Target, a DUF1871 family protein from an unclassified Paenibacillus: MNISYDKVEDVINKWDPINLFPLFPPDEYKKEIDFIANFTKKSNDTKEIANYIYVIFTEHFGETVFDKDRDECLTIANSLLE

Starting antibody Fv, with heavy and light chains each numbered sequentially: VH: EVQLQQSGTVLARPGASVKMSCEASGYTLTSNHIHWLKKRPGQGLEWIGTIDAGSGAASYNQRFKGKAKLTAVTSTSTAYMELSSLTNEDSAVYYCTRNVNNVYEDERRMYWGQGTTLTVSS VL: DIQMTQTTSSLSASLGDRVTISCRASQDVDGYVTWYQQKPDGTVKLLIYYTSDLASGVPSRFSGSGSGTDYSLTISNLEQEDVANYFCQQSESSPATFGGGTKLEIK

In silico complex, binder last:
Amino acid sequence: MNISYDKVEDVINKWDPINLFPLFPPDEYKKEIDFIANFTKKSNDTKEIANYIYVIFTEHFGETVFDKDRDECLTIANSLLE
Amino acid sequence: EVQLQQSGTVLARPGASVKMSCEASGYTLTSNHIHWLKKRPGQGLEWIGTIDAGSGAASYNQRFKGKAKLTAVTSTSTAYMELSSLTNEDSAVYYCTRNVNNVYEDERRMYWGQGTTLTVSS
Amino acid sequence: DIQMTQTTSSLSASLGDRVTISCRASQDVDGYVTWYQQKPDGTVKLLIYYTSDLASGVPSRFSGSGSGTDYSLTISNLEQEDVANYFCQQSESSPATFGGGTKLEIK
């Protein structure tokens, strides 16, 4: 299953895990969205996608800034696959 | 409920520096970012900059680079803004804000401090 | 920087009225417009984000619309608590910029 870039963008921007909006432009998560969209071309497993979301946000923002747990990332992965 | 408590009114002379604070209290579910805004009478708000309180990293409106310096102390959940080389153009009310944007939990809120008034006069 | 203009600085209406507050951007902002309410005591609330989406706890009598450069906030069935200053803000481009505000009073 291919999840479109636009779907990933919609879900990630609505999630806004770093709480940047509405004071920052809508492309602040472009890198993360690109990585997630590419990963979903290779996997449709919810747990794998959730783990990837957790890893990419932790790597890009660090643990002190990105404070969401893996269960929240699983909720987001489910939203991507609906 | 999360609250942002700002430091009190400041009276200052031109050329001085001032450091004001913004303390988060209550519990915060989703964010370490504190945004700073300036309000002068008869003018719209201006975004000064944003600090990530966890990492200490800040981003600035180009118009405020060199004027404003943002810092944070995570152990007390307090952000600070220092304004330097004050002029009467710096006389304003300064706000700190924090956003909570999680549409999946039906949370789309923005918390504002009460404002800190700075008056710069000779 | 993108300039946000609210040409109406003050507006007077009656309880139960419907009012519309306008905001114009100096260039296309692709719907990235936010509306705020500042009460007379100075407290500020987020009302609307992304043109028309209501923030948490905002009554449904508030609505937003617009596209391109032209955006509006509509308040239906005015109540006394709606006495406030209302400003728009764009986030299509950094830095975020704000309108000068429209003060609403009830006559």

All structures and binding outcomes here are computed predictions, and none comes from an assay.

## Mutant 1

Problem: What follows from changing heavy asparagine 99 to aspartate, light glutamate 92 to glycine and light serine 94 to asparagine?

Solution: The mutant is predicted to bind far more weakly than the starting design, which remains the running best. Heavy Asn99 in CDR-H3 had hydrogen-bonded to the target's Phe21 backbone, and light Ser94 had packed against target Pro25. No reliable pose emerges, so the cause is uncertain.

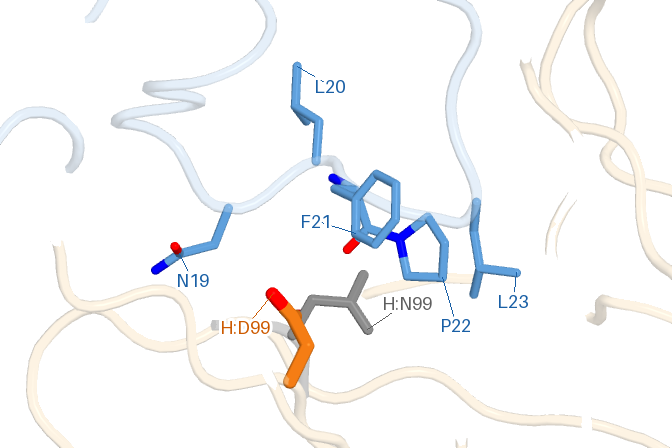
Heavy asparagine 99 to aspartate near target Asn19 to Leu23, with the old side chain gray, the new orange and target residues blue. Throughout, dashed lines are the polar contacts of just the one model drawn; the text goes by what most predictions agree on, which may be fewer bonds.

## Mutant 2

Problem: What about heavy asparagine 102 to glutamine, heavy arginine 108 to serine and light serine 93 to glycine?

Solution: These edits are predicted to diminish binding sharply. Heavy Asn102 had hydrogen-bonded to target Glu72, while the other two only grazed the target. Glutamine's extra length might spoil that bond, but the complex cannot be modelled with confidence.

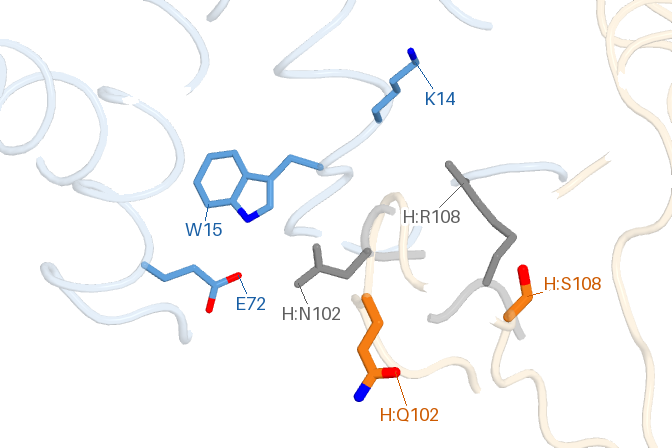
Heavy arginine 108 to serine and asparagine 102 to glutamine, overlaid on the earlier pose near target Lys14, Trp15 and Glu72.

## Mutant 3

Problem: How does heavy asparagine 32 to histidine, in CDR-H1, fare?

Solution: It is predicted to be strongly deleterious. Heavy Asn32 had no lasting target contact and the mutant has no dependable pose, so contacts offer no explanation. The asparagine may help shape its loop.

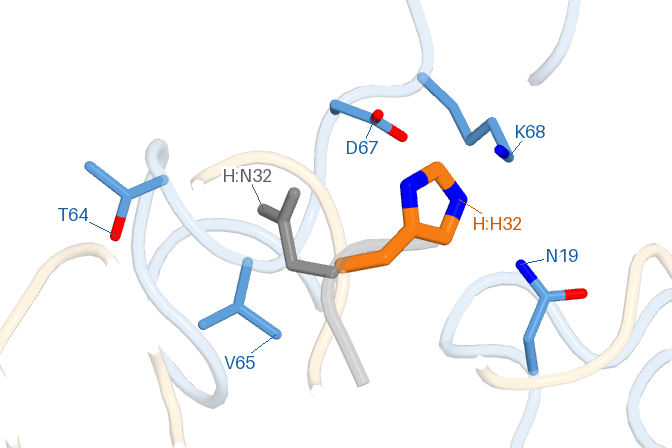
Heavy asparagine 32 to histidine, overlaid on the earlier pose near target Asn19, Thr64 and Val65.

## Mutant 4

Problem: What does heavy glycine 54 to histidine do in CDR-H2?

Solution: The edit is predicted to be neutral and is not kept. The new ring packs against target Thr64, which glycine only brushed, but heavy His33 loses its hydrogen bond and packing with target Ile18. Gain and loss may cancel.

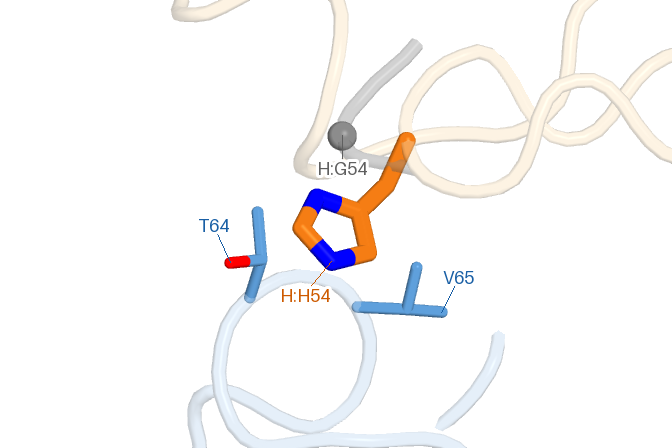
Heavy glycine 54 to histidine beside target Thr64 and Val65.

## Mutant 5

Problem: What comes of heavy valine 100 to glutamate, light tyrosine 32 to phenylalanine and light threonine 34 to serine?

Solution: The combination is predicted to weaken binding greatly. In CDR-L1, light Tyr32 and Thr34 had rested on target Pro26 and Pro22. They give up a hydroxyl and a methyl respectively, while heavy position 100 gains a charge near target Asn19. Without a credible pose, these effects cannot be separated.

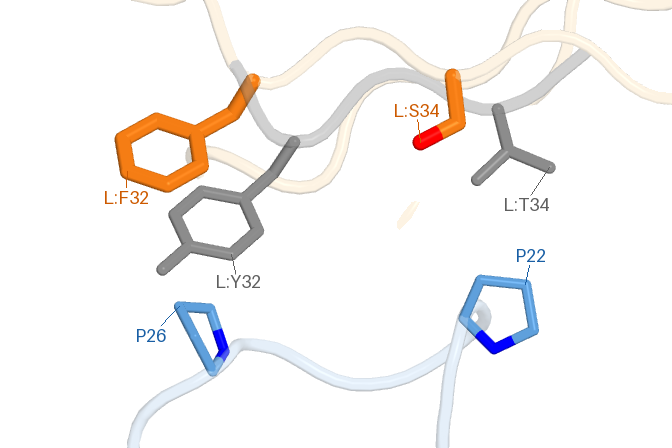
Light tyrosine 32 to phenylalanine and threonine 34 to serine, overlaid on the earlier pose near target Pro22 and Pro26.

## Mutant 6

Problem: What if we change heavy serine 55 to threonine, heavy threonine 97 to isoleucine and light serine 91 to alanine?

Solution: This mutant is predicted to bind more weakly. Light Ser91 in CDR-L3 had hydrogen-bonded to the target's Pro22 backbone; alanine, lacking the hydroxyl, packs against target Leu23 instead. That lost bond is a plausible cause, though both heavy edits also shed marginal contacts.

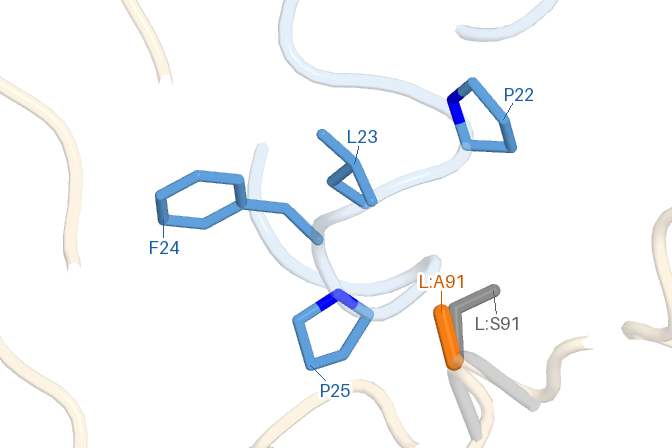
Light serine 91 to alanine beside target Pro22 to Pro25.

## Mutant 7

Problem: How do heavy threonine 30 to alanine, serine 31 to glycine and asparagine 99 to isoleucine fare together?

Solution: They are predicted to strengthen binding, and all three enter the running best. Heavy Ile99 trades a hydrogen bond for packing against target Asn19, Leu20, Phe21 and Leu23, a largely nonpolar loop that should suit its hydrocarbon side chain. Heavy Gly31 forms a backbone-to-backbone hydrogen bond with target Thr64, which heavy Ala30 brushes, and heavy Arg108 now packs on target Phe21. No single edit can claim the credit.

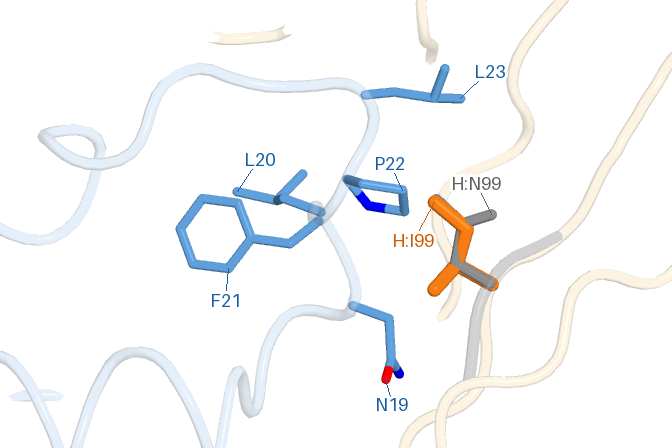
Heavy asparagine 99 to isoleucine beside target Asn19 to Leu23.

## Mutant 8

Problem: What is the effect of light threonine 34 to phenylalanine?

Solution: The edit is predicted to diminish binding severely. Both side chains pack on target Pro22, but the ring's bulk seems to displace CDR-H3. Heavy Ile99, Asn101 and Tyr104 lose contacts with target Leu23, Asn19 and Thr75 respectively, and new contacts with target Glu72 and Asp16 apparently do not compensate.

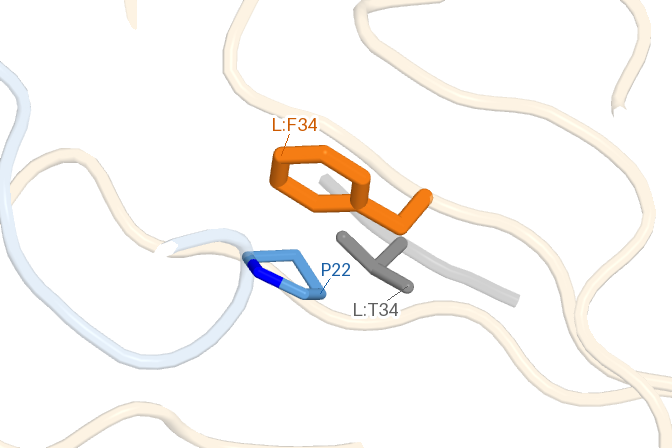
Light threonine 34 to phenylalanine beside target Pro22.

## Mutant 9

Problem: What follows from heavy asparagine 101 to histidine, heavy tyrosine 104 to serine and light serine 91 to asparagine?

Solution: The mutant is predicted to bind much more weakly. Heavy His101 lacks asparagine's hydrogen bonds to target Asp16 and Asn19, and heavy Ser104 loses tyrosine's packing on target Thr75. Light Asn91 bonds to the backbone of target Pro22 and Phe24, so the CDR-H3 losses are the likelier cause.

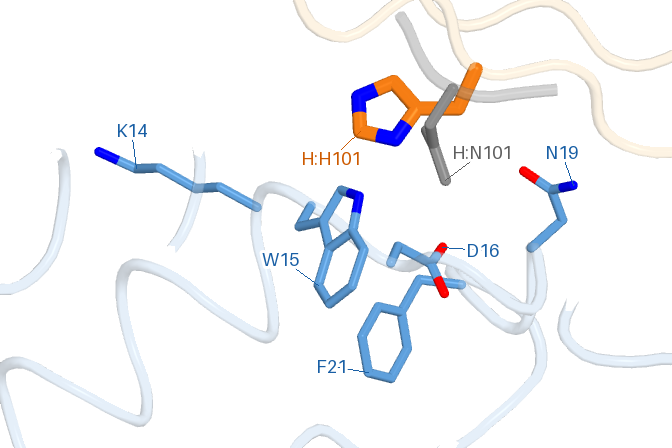
Heavy asparagine 101 to histidine near target Asp16, Asn19 and Phe21.

## Mutant 10

Problem: And heavy asparagine 101 to serine, heavy arginine 108 to tryptophan and light serine 91 to leucine?

Solution: This set is predicted to be highly deleterious. No trustworthy pose results, but each edit replaces a polar contact maker: heavy Asn101 bonded to target Asp16 and Asn19, heavy Arg108 formed a salt bridge with target Asp16, and light Ser91 bonded to the target's Pro22 backbone.

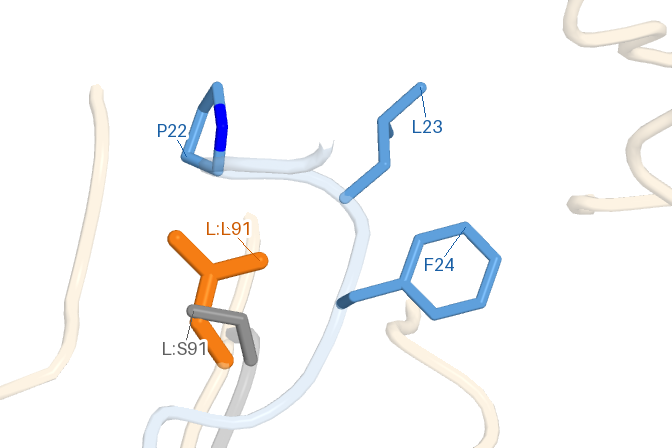
Light serine 91 to leucine, overlaid on the earlier pose near target Pro22, Leu23 and Phe24.

## Mutant 11

Problem: What does heavy arginine 108 to tyrosine do alone?

Solution: It is predicted to weaken binding. Tyrosine hydrogen-bonds to the target's Phe21 backbone but gives up arginine's salt bridge with target Asp16 and bond to the target's Asn13 backbone. Packing on target Phe21 also suffers, though light Leu46 gains contact with target Pro22. A long, positive side chain probably suits this spot better.

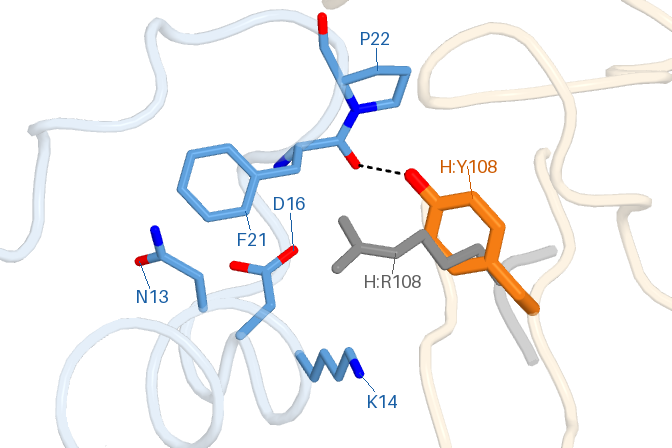
Heavy arginine 108 to tyrosine near target Asn13, Asp16 and Phe21.

## Mutant 12

Problem: How does heavy histidine 33 to tyrosine, in CDR-H1, fare?

Solution: The mutant is predicted to bind more tightly and becomes the running best. Histidine hydrogen-bonded to the target's Ile18 backbone and packed on target Leu20; tyrosine packs across target Ile18, Leu20 and Val65. Covering this nonpolar patch with a larger ring seems to outweigh losing that bond, heavy Gly31's bond to target Thr64 and heavy Arg108's packing on target Phe21. Heavy Tyr104 also gains packing on target Glu72.

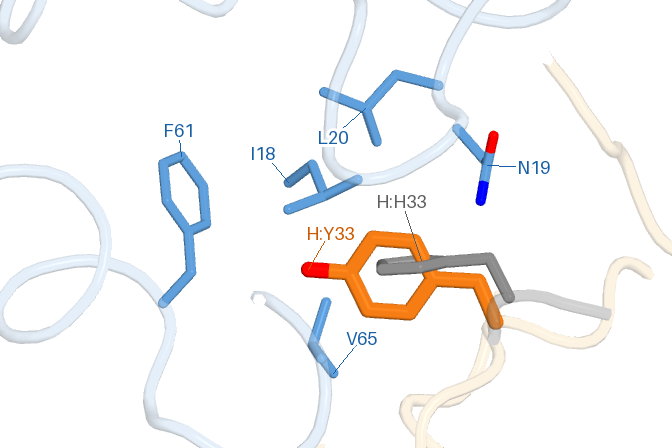
Heavy histidine 33 to tyrosine near target Ile18, Leu20 and Val65.

## Mutant 13

Problem: What comes of heavy tyrosine 33 to histidine, heavy tyrosine 104 to glutamate and light serine 94 to phenylalanine?

Solution: Together they are predicted to diminish binding greatly. Heavy His33 packs only on target Leu20, undoing the previous edit. Heavy Glu104 abandons tyrosine's packing on target Glu72, Thr75 and Ile76, perhaps repelled by the like-charged Glu72. Light Phe94 keeps serine's contact with target Pro25.

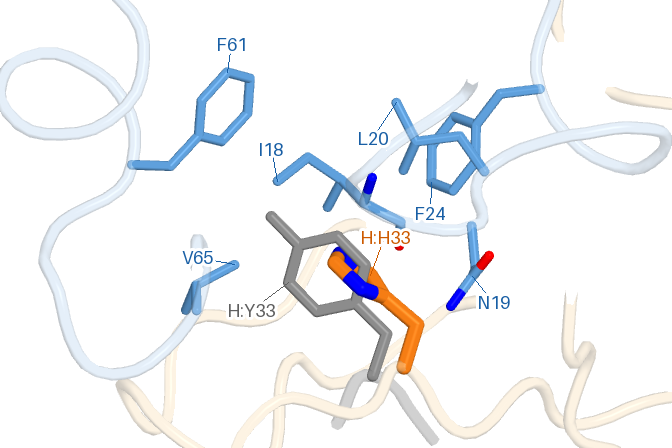
Heavy tyrosine 33 to histidine near target Ile18, Leu20 and Val65.

## Mutant 14

Problem: What about heavy glycine 31 to isoleucine, heavy valine 100 to phenylalanine and light tyrosine 32 to serine?

Solution: The mutant is predicted to bind far more weakly. Light Ser32 loses the ring's packing on target Pro26, a likely cost since aromatics pair well with proline. The bulkier heavy residues still only skim target Thr64 and Asn19, though they may strain their loops.

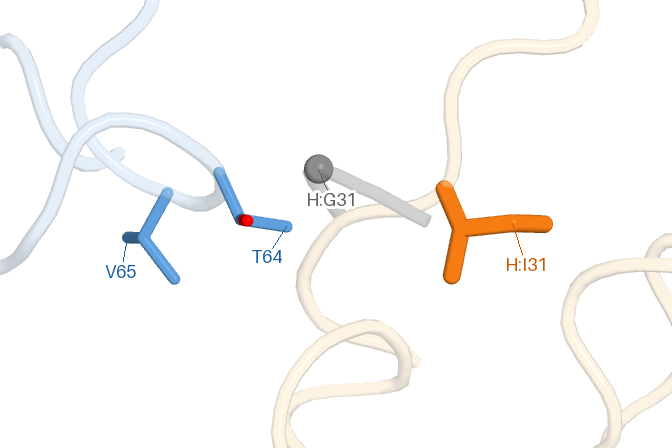
Heavy glycine 31 to isoleucine beside target Thr64 and Val65.

## Mutant 15

Problem: What does light serine 94 to arginine do in CDR-L3?

Solution: It is predicted to weaken binding markedly. Arginine forms a salt bridge with target Glu32, bonds to the target's Glu28 backbone and packs on target Phe61. Yet serine's packing on target Pro25 disappears, as does heavy Tyr104's on target Glu72. The new contacts may come at the price of a poorer overall fit.

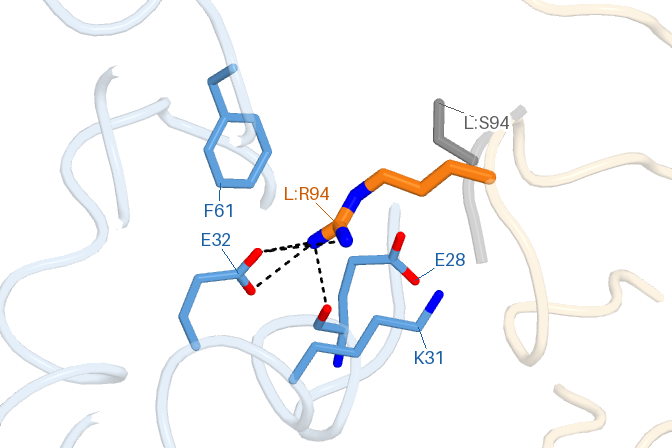
Light serine 94 to arginine near target Glu28, Glu32 and Phe61, with the old binder overlaid on the new pose.

## Mutant 16

Problem: How does heavy valine 100 to asparagine fare?

Solution: The edit is predicted to be severely deleterious. Valine only grazed target Asn19 and the mutant has no reliable pose, so contacts do not explain it. Since glutamate and phenylalanine here also appeared in poorly performing mutants, valine may support the shape of CDR-H3.

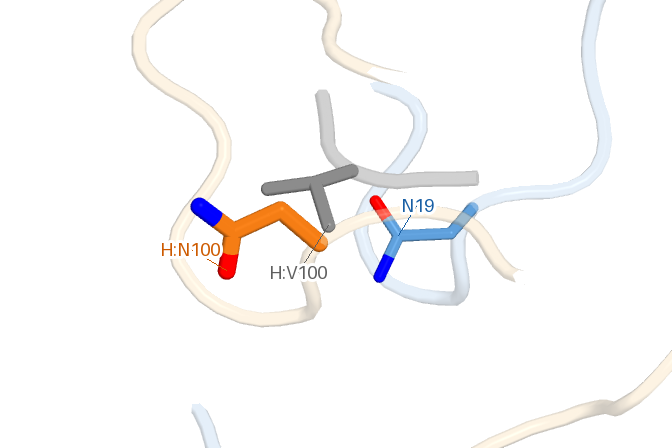
Heavy valine 100 to asparagine, overlaid on the earlier pose near target Asn19.

## Mutant 17

Problem: What follows from light threonine 34 to isoleucine?

Solution: The edit is predicted to diminish binding. Isoleucine still packs on target Pro22, and heavy Val103 gains packing on target Lys14, but light Ser91 loses its bond to the Pro22 backbone and heavy Tyr104 its packing on target Glu72. As with phenylalanine, extra bulk here seems to unsettle other contacts.

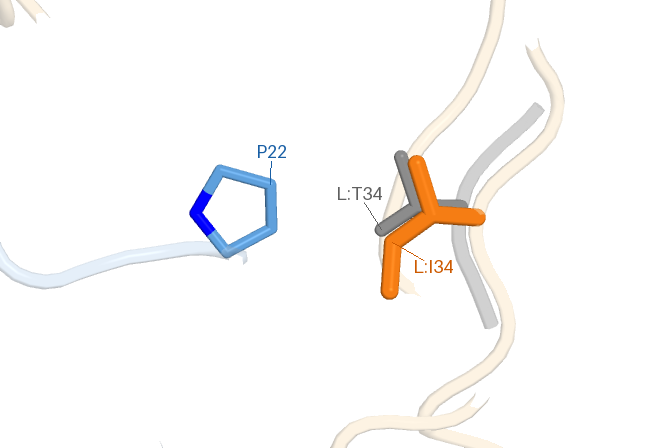
Light threonine 34 to isoleucine beside target Pro22.

## What the target wants

Mutant 12 is the overall best and is predicted to bind more tightly than the start. It carries heavy threonine 30 to alanine, serine 31 to glycine, histidine 33 to tyrosine and asparagine 99 to isoleucine.

Final sequence: VH: EVQLQQSGTVLARPGASVKMSCEASGYTLAGNYIHWLKKRPGQGLEWIGTIDAGSGAASYNQRFKGKAKLTAVTSTSTAYMELSSLTNEDSAVYYCTRIVNNVYEDERRMYWGQGTTLTVSS VL: DIQMTQTTSSLSASLGDRVTISCRASQDVDGYVTWYQQKPDGTVKLLIYYTSDLASGVPSRFSGSGSGTDYSLTISNLEQEDVANYFCQQSESSPATFGGGTKLEIK

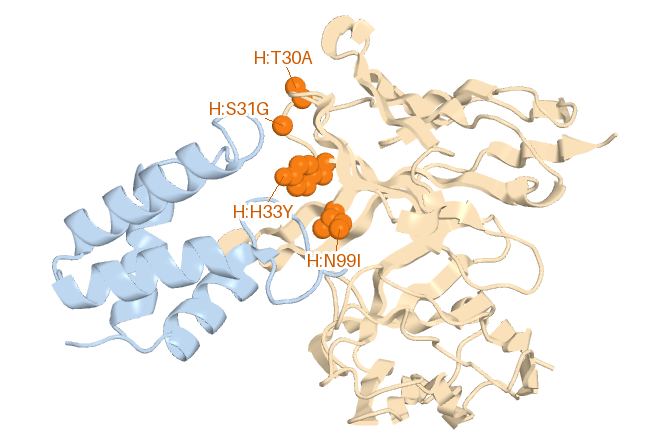
The final complex, with the target pale blue, the binder pale orange and side chains that differ from the start as orange spheres.

The predictions favor nonpolar cover for the target's Ile18 to Pro26 loop. Heavy Tyr33 spans target Ile18, Leu20 and Val65, heavy Ile99 meets target Phe21 and Leu23, heavy Trp47 and Thr50 meet target Phe24, and light Tyr32 rests on target Pro26. Heavy Tyr104 adds an aromatic contact with the target helix at Glu72, Thr75 and Ile76.

They also favor keeping the polar partners: heavy Asn101 for target Asp16 and Asn19, heavy Arg108 for the nearby target backbone, and light Gln89 and Ser91 for the target's Pro22 backbone. They disfavor extra bulk at light 34, arginine at light 94, and replacing heavy Asn32 or Val100, even though those two make little or no contact with the target.